# Designing a nanobody against UPF0235 protein UR78_C0002G0031

A tyrosine on a beta strand, with charged side chains nearby, marks the site on our target, UPF0235 protein UR78_C0002G0031. Binding was never measured here: every structure and outcome is a computed prediction.

Target: MRIYIKVIPRSSKNEIVKISEGEYKVKLTAPPADGEANKMLIEILAKHFDVSKSLVSIIGGKSTRKKLVEILK

Starting nanobody: QVQLVESGGGLVQAGGSLRLSCAASGATISNWIITWFRQAPGKEREFVAAVDLIEGTTTYLPSVKGRFTISRDNAKNTVYLQMSSLKPEDTAVYYCGGVDLLDFSDSGSFIYWGQGTQVTVSS

Numbering runs sequentially along each chain and follows no antibody scheme. At the start, binder Thr35, Phe37, Val99, Phe110 and Ile111 surround that tyrosine, target Tyr4. The binder's CDR3 loop also holds target Lys66, while CDR1 and CDR2 meet the target around Gly60. Each step makes one or more replacements in the template, meaning the best binder so far.

1. Is this binder improved by Leu101→Ile? Prediction: It appears not; binding worsens. In CDR3, Leu101 rests against target Gly61, Thr64 and Lys66, whereas the isoleucine variant cannot be placed reliably on the target. The two residues are similarly hydrophobic, so branching next to the backbone may be the problem.

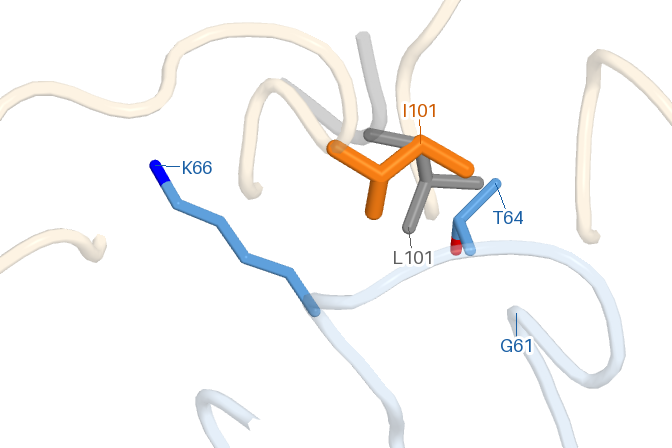
Leu101→Ile beside target Gly61, Thr64 and Lys66, with the old side chain gray, the new one orange and target residues blue. In every panel, a dashed line is a polar contact in that particular model; only those that persist from model to model count as bonds in the text.

2. What happens to binding when the binder carries Ser107→Asn? Prediction: Binding probably stays level. This CDR3 serine only grazes target Lys6, and asparagine makes no lasting contact, so there seems little to lose.

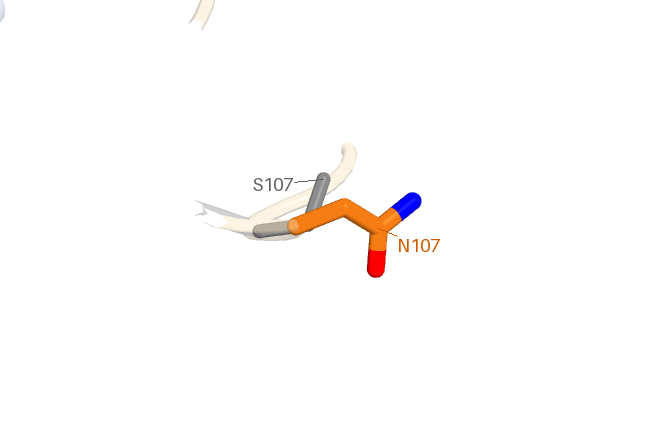
Ser107→Asn, with no target residue near enough to draw.

3. Relative to the template, is the Ser107→Thr variant a tighter or a looser binder? Prediction: Neither; expected affinity is about the same. Threonine keeps the hydroxyl and adds a methyl group, but brushes target Lys6 as lightly as serine does.

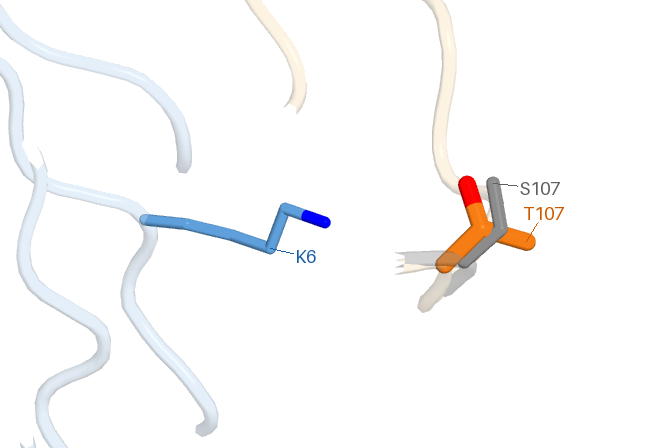
Ser107→Thr beside target Lys6.

4. Does Ser109→His improve the binder? Prediction: It appears not; little changes. Histidine preserves this CDR3 position's hydrogen bond to target Glu23 and adds packing against target Ile19. Meanwhile, binder Asp106 loses its salt bridge to target Lys6, so gain and loss may cancel.

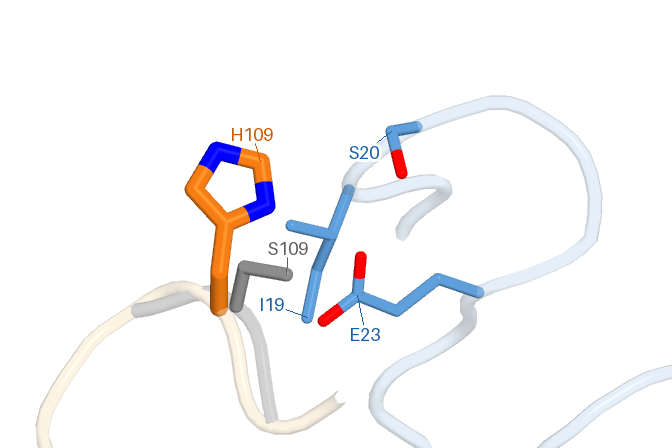
Ser109→His beside target Ile19, Ser20 and Glu23.

5. What happens to binding with Phe104→Glu? Prediction: Binding probably improves. The CDR3 phenylalanine hardly reaches target Arg65, whereas glutamate forms a salt bridge with it. A complementary charge likely serves better here than an underused aromatic ring. This variant becomes the template.

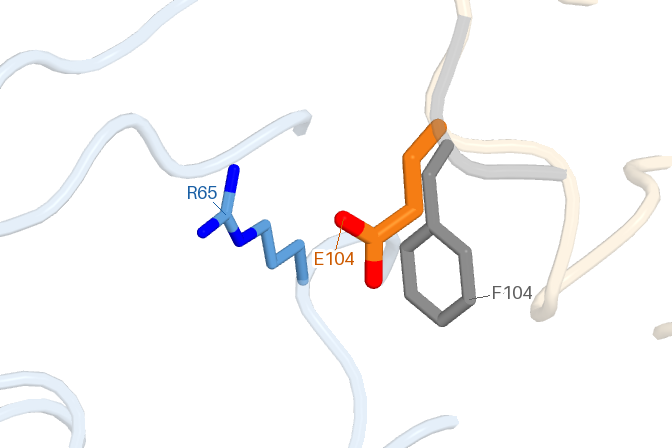
Phe104→Glu beside target Arg65.

6. Is the binder tighter or looser with Leu101→Thr and Asp106→Glu together? Prediction: Looser. The smaller threonine keeps leucine's contact with target Thr64 but loses Gly61 and Lys66. Further along CDR3, Asp106 forms salt bridges with target Lys6 and Lys25, while the longer glutamate merely skims Lys6. New packing between binder Ile33 and target Lys67 apparently fails to compensate. Either replacement could be responsible, and neither is kept.

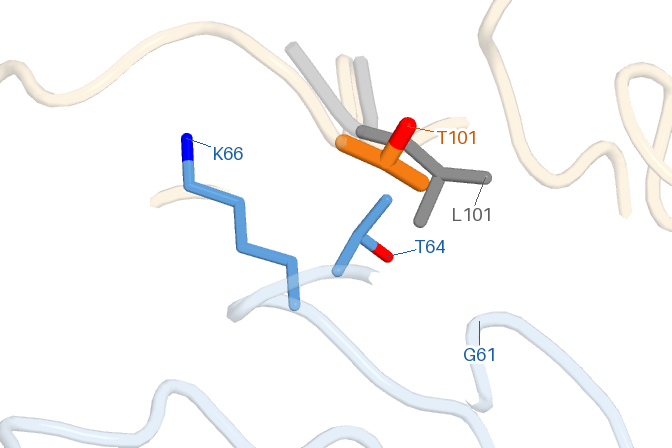
Leu101→Thr beside target Gly61, Thr64 and Lys66.

7. Is the binder improved by Ser105→Thr? Prediction: It appears not; binding holds steady. Both residues hydrogen-bond to target Lys6 through the CDR3 backbone, which may explain why an extra methyl group matters little.

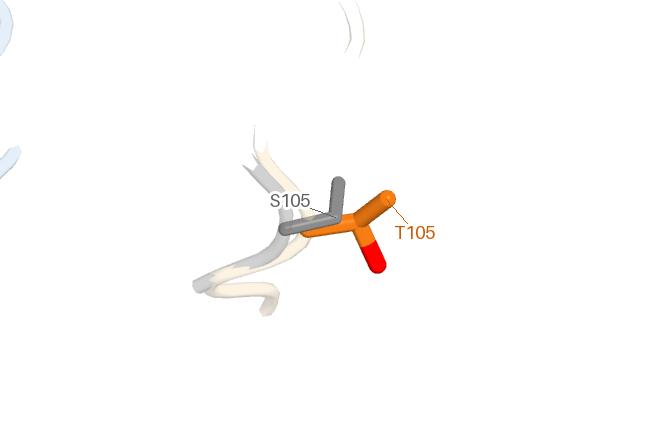
Ser105→Thr, with no target residue within drawing range.

8. How does binding respond to Ile34→Met, Leu102→Asp and Glu104→Asn? Prediction: It probably deteriorates. Position 34, in CDR1, has no stable target contact in either form. In CDR3, aspartate loses Leu102's faint contact with target Thr64, and neutral Asn104 gives up the salt bridge to target Arg65, only brushing that residue and Lys6. The missing charge is a plausible cause, though this step does not isolate it. The template stands.

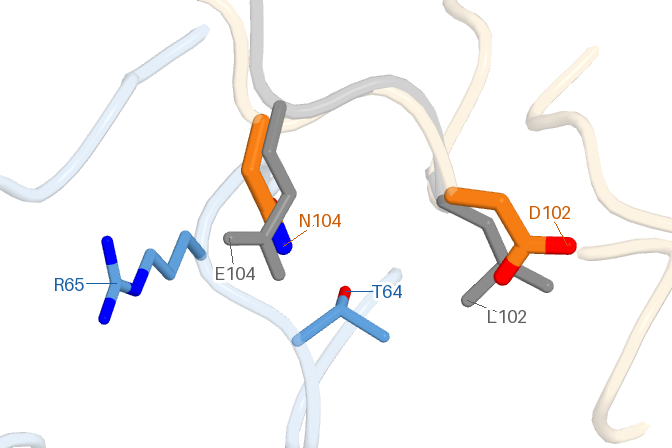
Glu104→Asn and Leu102→Asp beside target Thr64 and Arg65.

9. Does the Phe110→Tyr variant bind more tightly or more loosely than the template? Prediction: More loosely. In CDR3, Phe110 nestles among target Tyr4, Ile5, Lys6, Ile19, Glu23 and Lys66. Tyrosine keeps this packing except at Ile19, and adds hydrogen bonds to the target backbone at Tyr4, Lys6 and Tyr24. Burying a hydroxyl means stripping away its water, a cost these bonds may not repay.

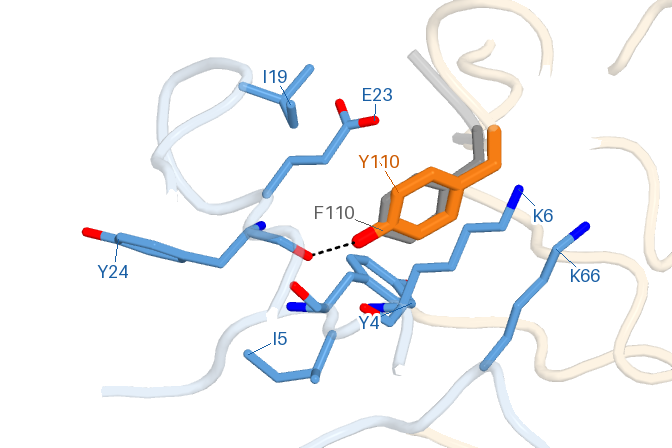
Phe110→Tyr among target Tyr4, Ile5, Lys6, Ile19, Glu23, Tyr24 and Lys66.

10. Is the binder improved by Gly97→Ser? Prediction: It appears so. At the base of CDR3, glycine scarcely meets target Tyr4, while serine hydrogen-bonds to it. Elsewhere, binder Asp103 gains a salt bridge to target Lys66, and binder Phe110 loses contact with target Ile19. A small polar side chain seems to suit the space beside the tyrosine, and Ser97 joins the template.

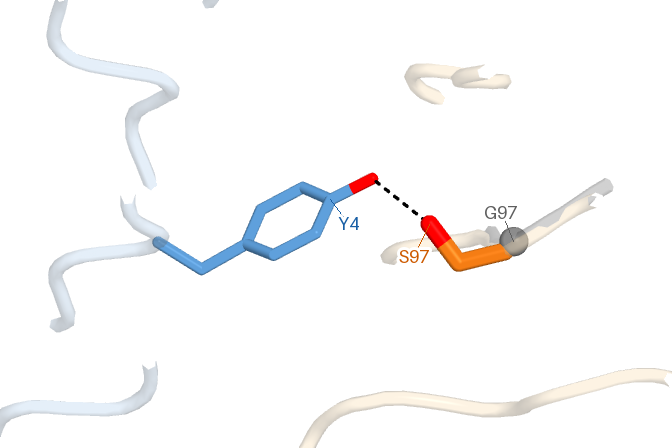
Gly97→Ser beside target Tyr4.

11. What happens to binding when the binder carries Phe110→Arg? Prediction: Binding probably deteriorates sharply. Phenylalanine packs into the patch around target Tyr4, but arginine leaves no trustworthy model of the complex. Plausibly, a positive charge is unwelcome between target Lys6 and Lys66, where a nonpolar ring sat. The template keeps Phe110.

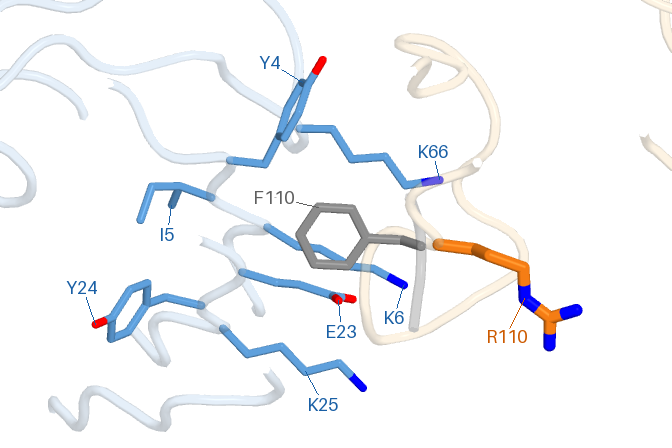
Phe110→Arg laid onto the template's pose, near target residues including Tyr4, Lys6, Glu23 and Lys66.

12. Is the Gly108→Glu variant a tighter or a looser binder? Prediction: Neither; modelled affinity roughly matches the template's. This CDR3 glycine lightly touches target Glu23 and Lys25. Glutamate adds only a glancing contact with target Ile19, and binder Asp106 loses its salt bridge to target Lys6 at no evident net cost.

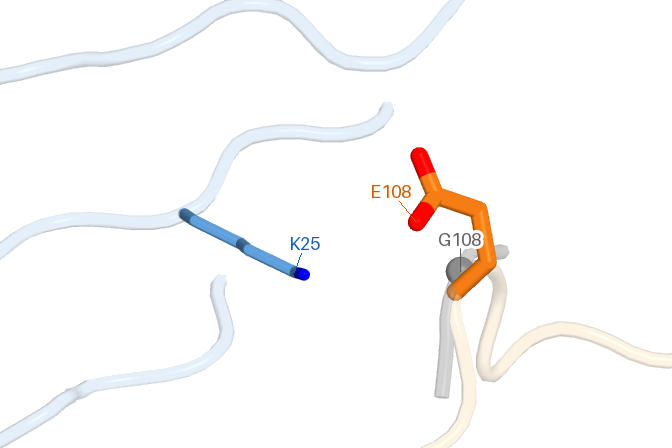
Gly108→Glu beside target Lys25.

13. Do Ile54→Leu and Thr59→Lys improve the binder? Prediction: It appears so. In CDR2, lysine retains threonine's packing against target Ile59 and reaches target Glu70 to form a salt bridge. Leu54 grazes target Thr64, where isoleucine had no lasting contact, and neighbouring binder Glu55 gains hydrogen bonds to the side chain and backbone of target Ser63. Either replacement may contribute, and both enter the template.

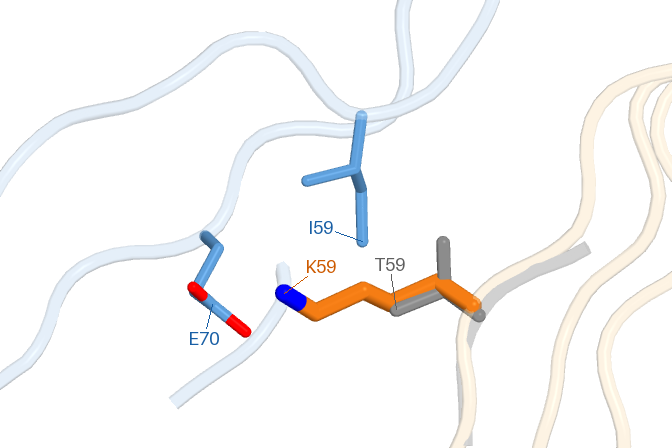
Thr59→Lys beside target Ile59 and Glu70.

14. What becomes of binding with Leu102→Pro, Ser105→Thr and Gly108→Ser? Prediction: It probably weakens greatly. In the template, Leu102 and Gly108 skim target Thr64 and Lys25 respectively, and the Ser105 backbone bonds to target Lys6. The variant has no dependable placement, so contacts cannot explain the result. Since Thr105 alone was tolerated earlier, adding rigid proline or removing flexible glycine may distort CDR3. None is carried forward.

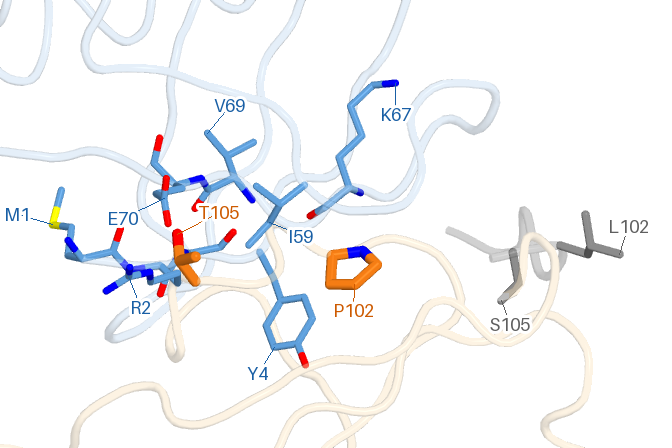
Leu102→Pro and Ser105→Thr laid onto the template's pose, with target residues including Arg2, Tyr4, Ile59 and Glu70.

15. Does Ser107→Lys make binding tighter or looser? Prediction: Neither; computed affinity stays about level. In this template, the Ser107 backbone hydrogen-bonds to target Lys25, while lysine finds no steady partner. Together with steps 2 and 3, this suggests that position 107 contributes little.

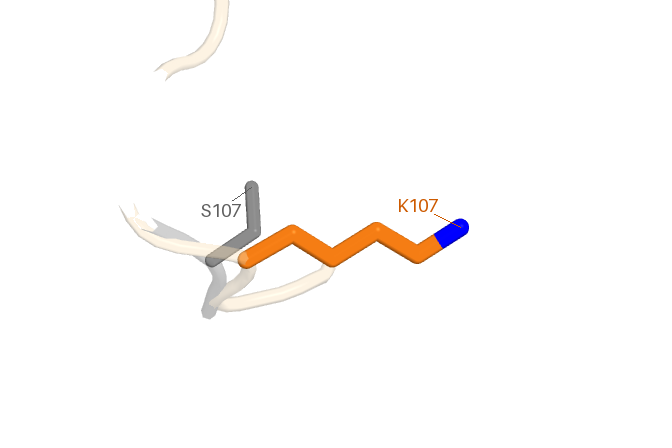
Ser107→Lys, with no target residue close enough to show.

16. Is the binder improved by Lys59→Arg, Ser109→Met and Phe110→Val? Prediction: It appears so. Val110 gives up phenylalanine's packing and backbone hydrogen bond to target Glu23. Met109 loses serine's hydrogen bond to that glutamate but takes over the packing against target Tyr4, Ile5, Lys6, Glu23 and Lys66, so the patch keeps a nonpolar occupant. Arg59 maintains lysine's contacts with target Ile59 and Glu70, and binder framework residue Phe47 now also meets Ile59. No replacement can be credited alone, and all are kept.

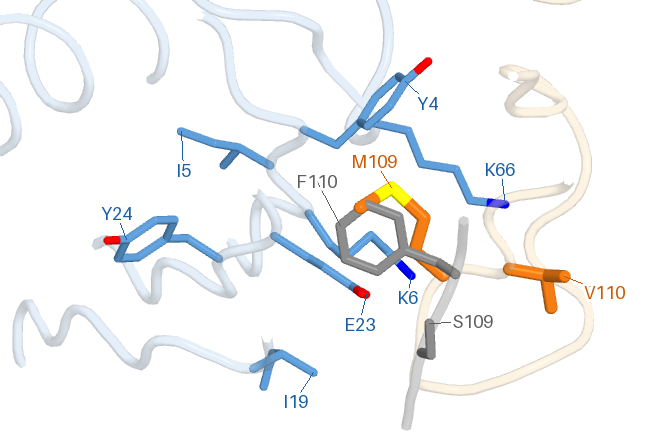
Phe110→Val and Ser109→Met among target residues including Tyr4, Ile5, Lys6, Glu23 and Lys66.

Step 16 gives the best design overall, predicted to bind far better than the start, with a confidently modelled interface. It carries Ile54→Leu, Thr59→Arg, Gly97→Ser, Phe104→Glu, Ser109→Met and Phe110→Val.

Final nanobody: QVQLVESGGGLVQAGGSLRLSCAASGATISNWIITWFRQAPGKEREFVAAVDLLEGTTRYLPSVKGRFTISRDNAKNTVYLQMSSLKPEDTAVYYCSGVDLLDESDSGMVIYWGQGTQVTVSS

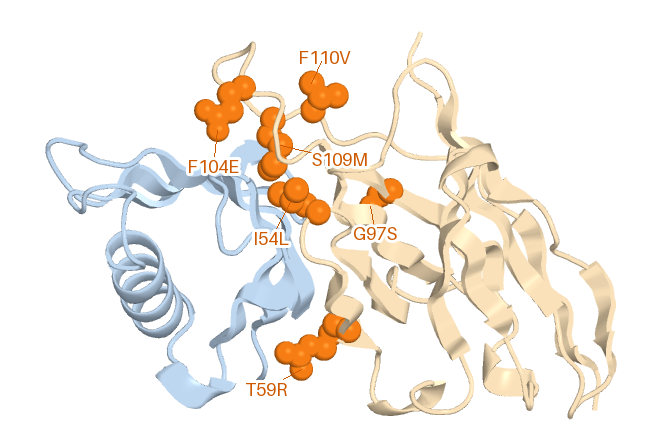
The final complex, with the target pale blue, the binder pale orange and side chains that differ from the start as orange spheres.

What does this target want from a binder? The predictions favor a sizeable nonpolar side chain among target Tyr4, Lys6, Glu23 and Lys66, supplied by binder Phe110 or by Met109 alongside Val110. They also favor leucine at binder position 101 and a small hydrogen-bonding residue at 97. Binder Ile33, Thr35, Asp52, Val99 and Ile111 make the same contacts at the start and the end, as do the backbone bonds from binder Asp100 and Asp103 to target Lys66, though none of these residues was varied.

Around that core, the predictions favor complementary charges: lysine or arginine at binder position 59, facing target Glu70, and glutamate at 104, although its salt bridge to target Arg65 is not among the final contacts. They offer little reward for changing binder position 107. They argue against beta-branched residues at 101, a hydroxyl or positive charge in the phenylalanine's patch, and possibly replacements that stiffen CDR3.